Mutating a minibinder against a DUF427 domain-containing protein

The target is a DUF427 domain-containing protein, or possibly one domain of it, with this sequence: MKAVWNNVTIAESNNTVEVEGNHYFPLSAIKPAFFSDSAHTTTCGWKGLANYFNIEVDGKTNPNAAWIYKTPSDAASQIKNHVAFWKGVVVSQ

The starting binder has 63 residues: RRARISPEELADLLREIAADMRRMVEQLRRAGAGPNSAAARRVRRRARFYGFLLVELLQQQQQ

In silico complex, binder last:
Amino acid sequence: MKAVWNNVTIAESNNTVEVEGNHYFPLSAIKPAFFSDSAHTTTCGWKGLANYFNIEVDGKTNPNAAWIYKTPSDAASQIKNHVAFWKGVVVSQ
Amino acid sequence: RRARISPEELADLLREIAADMRRMVEQLRRAGAGPNSAAARRVRRRARFYGFLLVELLQQQQQ
Repeated sequence: MKAVWNNVTIAESNNTVEVEGNHYFPLSAIKPAFFSDSAHTTTCGWKGLANYFNIEVDGKTNPNAAWIYKTPSDAASQIKNHVAFWKGVVVSQ
Repeated sequence: RRARISPEELADLLREIAADMRRMVEQLRRAGAGPNSAAARRVRRRARFYGFLLVELLQQQQQ
């Protein structure tokens, strides 16, 4: 699986987990220089608290375009510290 | 298992992070960007992300 934004691959892994149509990349699979911390959070009723990252490529920023469950519920333990994408990030084989 | 970073991969990552941080700080210096500038805040957000990443990868090695 690859995640691409602004024509740049920002994550790549053969070990993604699919949950509810989203592909979750292991934290070791992201390309760290394209990411930055965000204070934004949301809460999923069954997965728990999601923290967000910004994606920054070639001087352009996609705010809160990645999320992570650092402390997921037991039911979502398989995606702990895995990163998923939205907001125009293209995920493909 | 192979989702965990090796010591050699961790050392390479640390070198990459250091180089990126040096590059970003030099860019702030060249632009004359103050500590409360948007550019400086972006650098701090990247630094916080790097801190999170390193802590998690190191904890994976200690199981």

The site combines a largely nonpolar patch of target residues (L27, I30, P32, F35, F53 and I68) with polar ones such as S28, D37, E56 and N81. The binder meets it mainly through its second helix. All structures and binding outcomes here are computational estimates, and none has been measured. Each step mutates the template, meaning the best design so far.

Step 1. When L to R at position 13 and R to L at position 46 are introduced, predicted binding is greatly weakened. In the template, L13 grazes target P32, while R46 hydrogen bonds to the backbone of target A33 and F35 and forms a salt bridge with target E56. Leucine's side chain can do neither, but the variant has no reliable pose, and either mutation could be responsible.

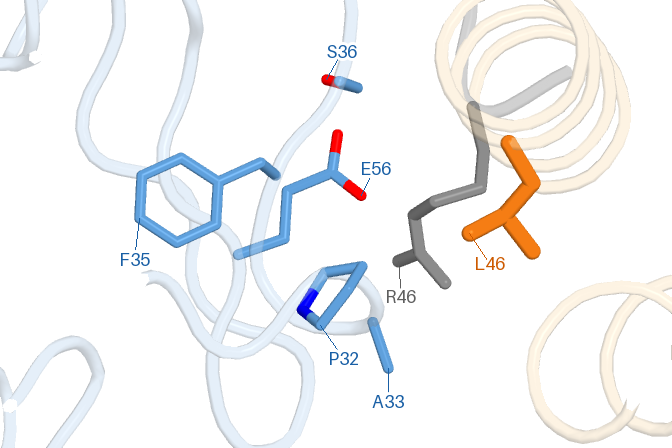
R to L at position 46, overlaid on the template's pose, with the old side chain gray, the new one orange, and target P32, A33, F35 and E56 blue. Throughout, dashed lines are the polar contacts of just the one model drawn; some don't hold up in repeat predictions, and the text doesn't count them.

Step 2. R to H at position 45, compared with the template, produces looser predicted binding. R45 rests against target D37 and shares a backbone-to-backbone hydrogen bond with it. Histidine could in principle keep that bond, so its ring may fit poorly, though the modelled complex is too uncertain to tell.

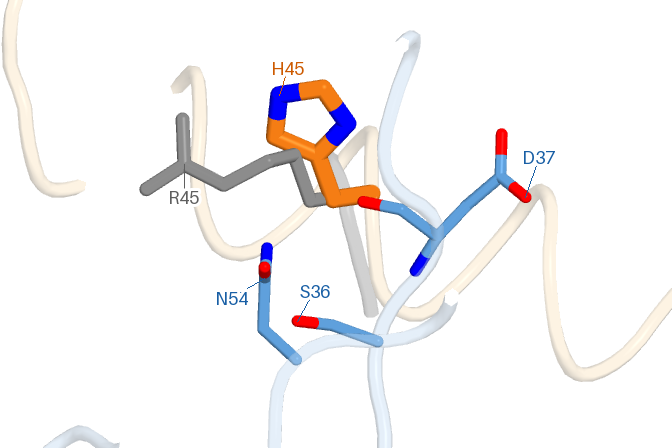
R to H at position 45, beside target S36, D37 and N54.

Step 3. With F to Y at position 49 and E to H at position 56, the modelled complex seems far more loosely bound. Binder F49 nestles among target I30, P32, F35, S36, D37 and F53, while binder E56 touches target L27 and hydrogen bonds to target N81. The variant cannot be placed confidently, and the two effects remain entangled.

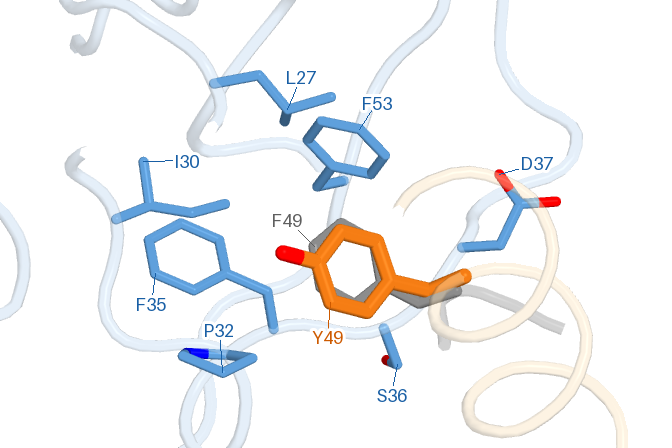
F to Y at position 49, among target I30, P32, F35 and F53.

Step 4. R to Y at position 48 is flagged as probably looser than the template in the prediction. R48 lies against target D37 and forms a salt bridge with it. No dependable pose emerges for tyrosine, but losing the positive charge is a plausible cause.

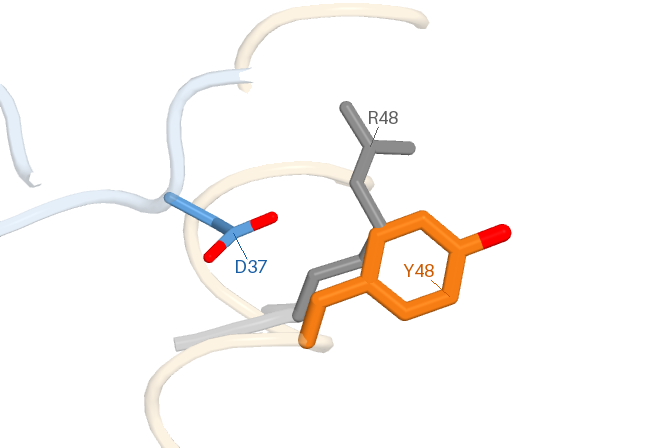
R to Y at position 48, beside target D37.

Step 5. When N to S at position 36 and E to Q at position 56 enter the template, computed binding is weakened. Binder N36, in a loop, has no lasting target contact, whereas binder E56 meets target L27 and N81. Glutamine keeps roughly that shape without the charge, but with two mutations and an uncertain pose, the cause stays open.

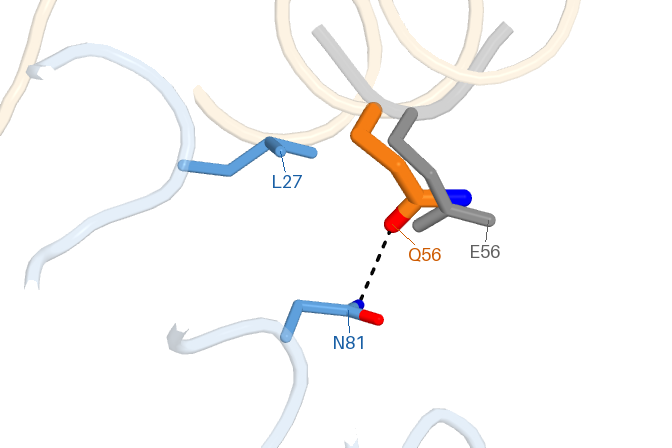
E to Q at position 56, beside target L27 and N81.

Step 6. A to T at position 3 and F to Q at position 49 produce far looser predicted binding than the template. A3 only brushes target S28, while F49 sits in the nonpolar patch. Exchanging an aromatic ring for a polar amide is the likelier cause, although neither mutation is isolated and the variant's placement is unreliable.

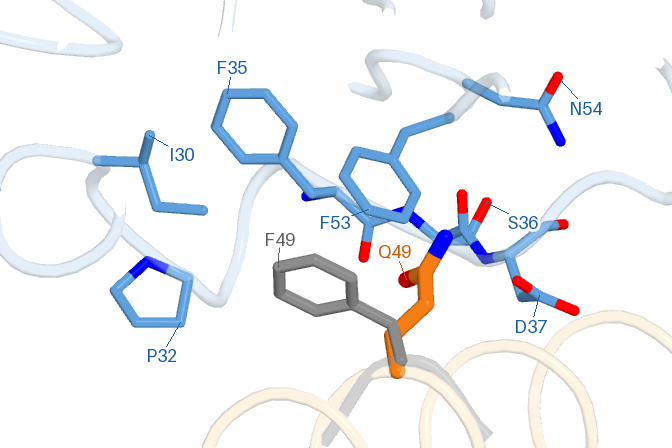
F to Q at position 49, overlaid on the template's pose, with target I30, P32, F35 and F53.

Step 7. With L to Y at position 53, the modelled complex seems more tightly bound. Leucine touches target L27 and P32; tyrosine keeps both and also reaches target I30. Nearby, binder Y50 gains contact with target A33. The larger ring probably covers the nonpolar surface more fully, and Y53 joins the template.

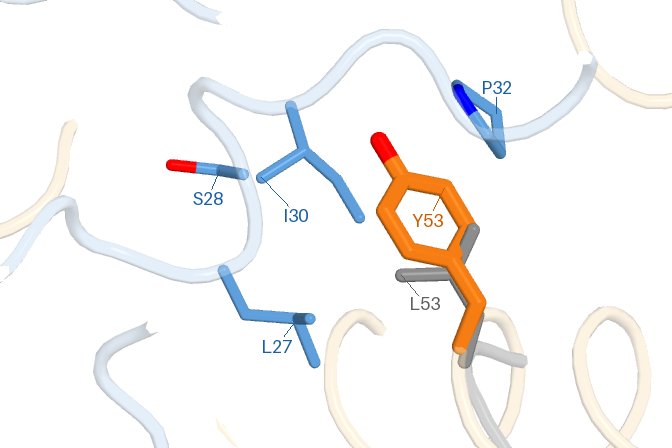
L to Y at position 53, with target L27, S28, I30 and P32.

Step 8. R to K at position 46 is predicted to bind more tightly than the template. Lysine gives up the salt bridge to target E56, but keeps the hydrogen bonds to the target backbone at A33 and F35, adds one at P32, and leans on A33. Its compact ammonium group may suit this cluster of carbonyls better. Meanwhile, binder F49 regains contact with target D37, and binder Y50 leaves target A33. K46 is carried forward.

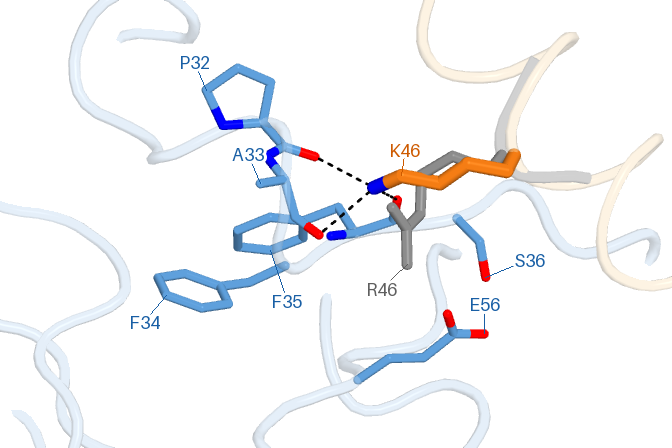
R to K at position 46, with target P32, A33, F35 and E56.

Step 9. When K to L at position 46 is introduced, predicted binding is greatly weakened. Leucine's side chain cannot donate the hydrogen bonds that lysine makes to target P32, A33 and F35, and no convincing pose remains. Since arginine also makes such bonds, this position appears to need a positively charged donor.

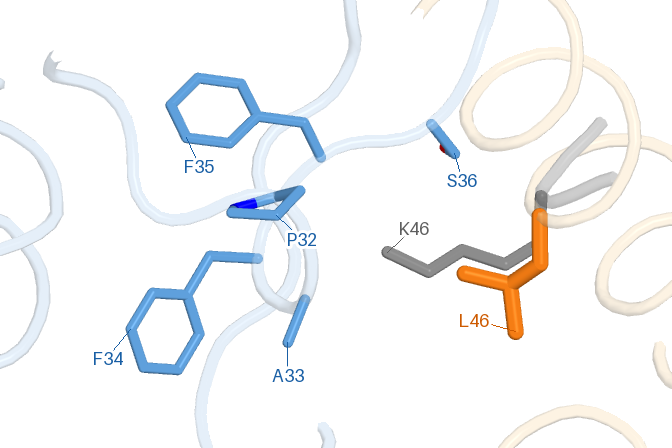
K to L at position 46, overlaid on the template's pose, with target P32, A33 and F35.

Step 10. R to L at position 45 and F to Y at position 52 produce looser computed binding than the template. L45 keeps the backbone bond and packing with target D37. Y52 retains phenylalanine's contacts with target L27, F53, I68 and K70, and adds a hydrogen bond to target N81. These contacts do not explain the loss, a reminder that an extra bond need not help overall.

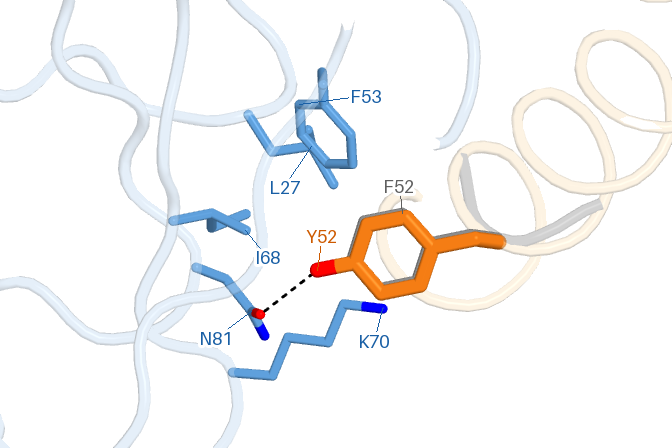
F to Y at position 52, with target L27, F53, I68, K70 and N81.

Step 11. With F to Y at position 49 alone, the modelled complex seems far more loosely bound. The only addition is a hydroxyl, yet the binder no longer has a trustworthy pose. The pocket lined by target I30, P32, F35 and F53 probably lacks room or a partner for it. This mutation could account for step 3.

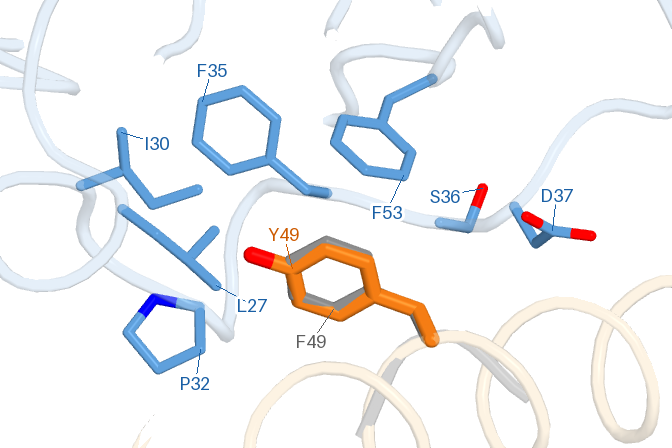
F to Y at position 49, with target I30, P32, F35 and F53.

Step 12. R to I at position 2 with R to H at position 48 is flagged as probably looser in the prediction. Loop residue R2 rests on target P26, a contact isoleucine loses. H48 still touches target D37 but, being mostly uncharged, forms no salt bridge. That echoes step 4, though either loss could matter.

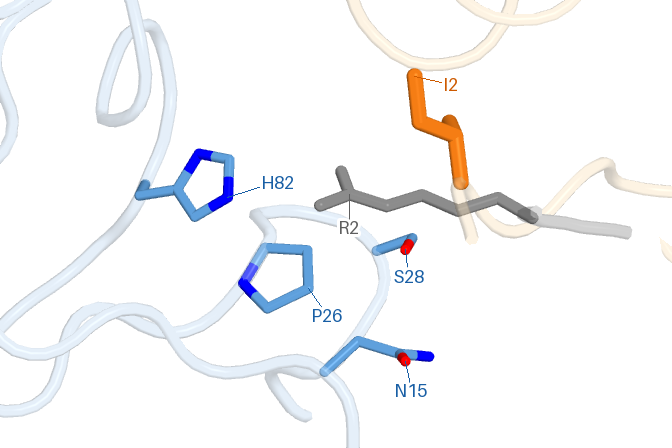
R to I at position 2, with target N15, P26, S28 and H82.

Step 13. When R to H at position 45 and F to L at position 49 are introduced, expected binding falls sharply. The original residues meet target D37 and the neighbouring pocket, and the new pose is uncertain. Leucine may underfill that pocket, but H45 is already unfavourable in step 2, so the blame cannot be divided.

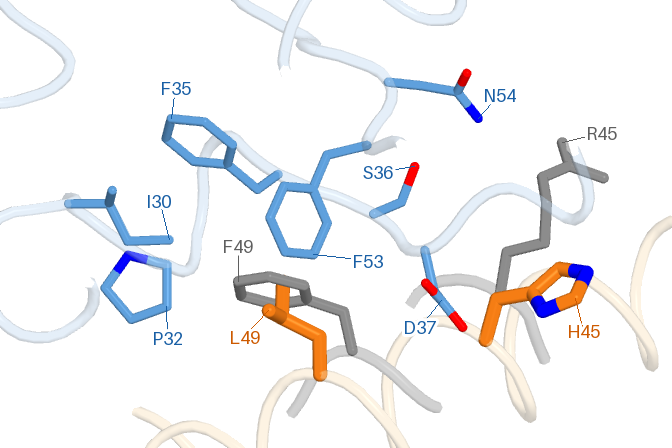
F to L at position 49 and R to H at position 45, with target P32, F35, D37 and F53.

Step 14. A to D at position 3 and I to K at position 5 produce tighter predicted binding than the template. Neither old loop residue holds a steady contact in this template. D3 now hydrogen bonds to target N15 and lies against target P26, while K5 grazes target S28. The polar pair appears to extend the interface, and both are kept.

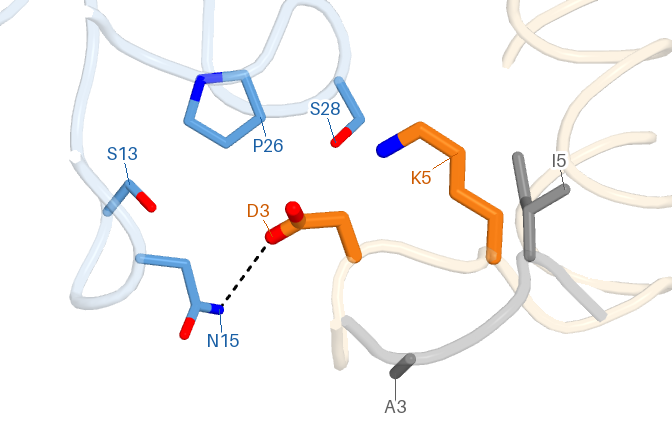
A to D at position 3 and I to K at position 5, with the old binder overlaid on the new pose, near target S13, N15, P26 and S28.

Step 15. With R to P at position 2, the modelled complex seems about as tightly bound. R2 now only skims target N15, and proline makes no persistent contact, so there is apparently little to lose. The template keeps R2.

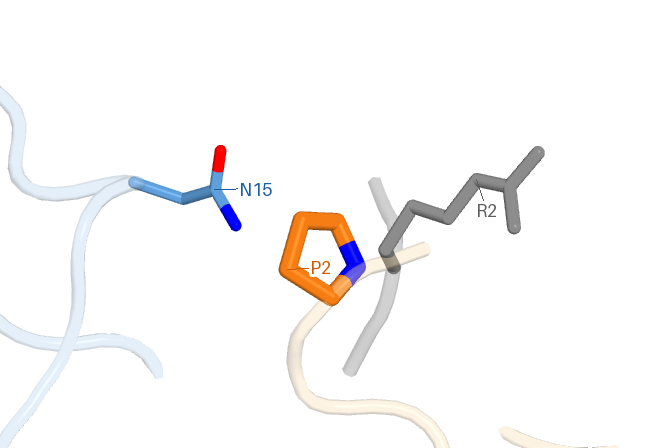
R to P at position 2, beside target N15.

Step 16. K to R at position 5 is probably indistinguishable from the template in predicted binding. Both side chains are long and positive, and both just brush target S28, which fits the lack of change. K5 stays.

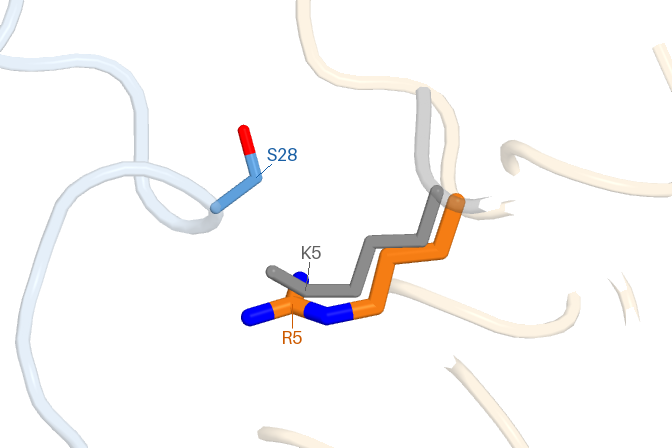
K to R at position 5, beside target S28.

Step 17. When R to P at position 2 and I to A at position 17 are introduced, predicted binding improves. P2 settles against target N15, D3 gains a hydrogen bond to target S13, and K5 rests more firmly on target S28. Proline alone is neutral in step 15, so A17 seems to contribute, by itself or with P2. Its contacts do not explain how, since neither residue at this first-helix position steadily touches the target. Both mutations are kept.

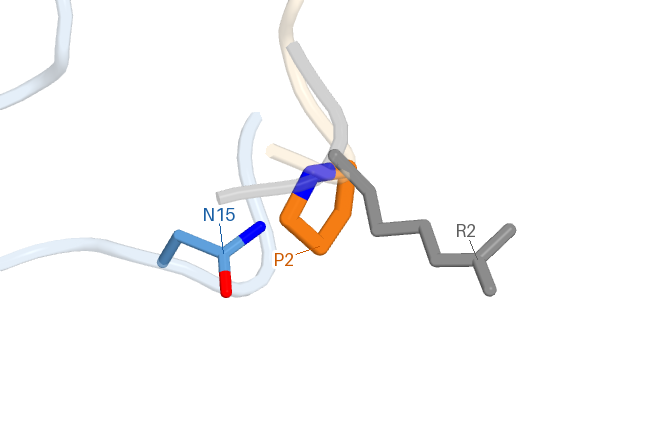
R to P at position 2, with target N15.

Step 18. R to A at position 45 and Q to E at position 60 produce computed binding roughly equivalent to the template's. A45 loses the packing on target D37 but keeps the backbone bond, and residue 60 grazes target S28 either way. The arginine side chain therefore looks dispensable, unless E60 compensates. Neither mutation is kept.

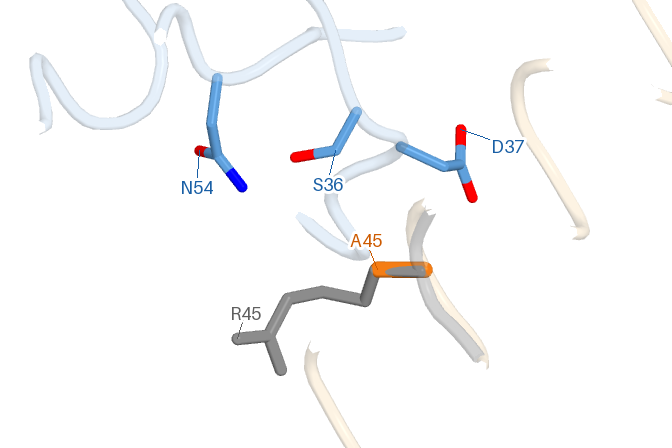
R to A at position 45, beside target S36, D37 and N54.

Step 19. With R to K at position 42 and F to Q at position 52, the modelled complex seems far more loosely bound. R42's salt bridge to target E56 dwindles to a glancing contact. Q52 hydrogen bonds to target D37 and K70 but loses the ring's packing on target L27, F53, I68 and K70. Elsewhere, binder E56 gains packing on target N81, and binder K5 loses it on target S28. The new contacts apparently cannot repay the losses, though neither mutation is tested alone.

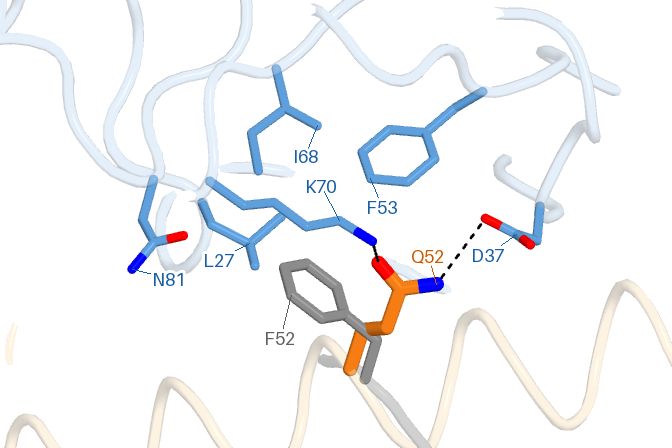
F to Q at position 52, with target L27, D37, F53, I68 and K70.

The best design is the template from step 17, predicted to bind far better than the start. It carries P2, D3, K5, A17, K46 and Y53: RPDRKSPEELADLLREAAADMRRMVEQLRRAGAGPNSAAARRVRRKARFYGFYLVELLQQQQQ

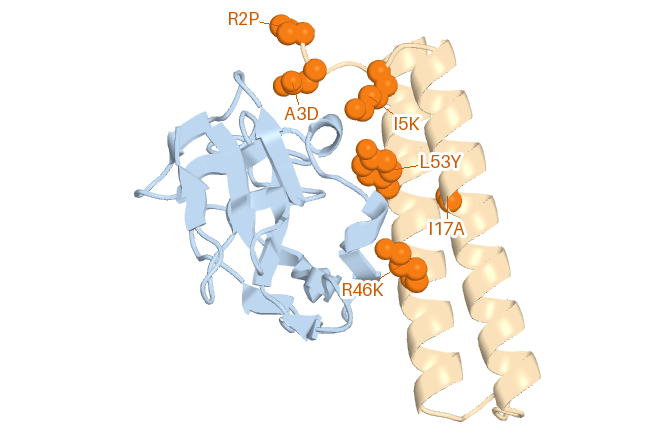
The final complex, with the target pale blue, the binder pale orange, and side chains that differ from the start as orange spheres.

For this target, the predictions favour a helix that lays aromatic rings across the nonpolar patch. Binder position 49 prefers phenylalanine: tyrosine alone is very costly, and paired mutations containing leucine or glutamine also fare far worse. Position 53 prefers tyrosine to leucine. Phenylalanine is the safest choice at 52, although its replacements appear only in pairs.

Around these rings, the predictions favour matched polar groups. Binder position 46 wants a positive donor for the target's backbone carbonyls, with lysine ahead of arginine and leucine to be avoided. R48 should keep its charge opposite target D37, and binder R42 and E56 are worth retaining on less direct evidence. Position 45 seems to work through its backbone, tolerating alanine but disfavouring histidine. Finally, the predictions favour the binder's P2, D3 and K5, together with A17, bringing the N-terminal loop against target S13, N15, P26 and S28.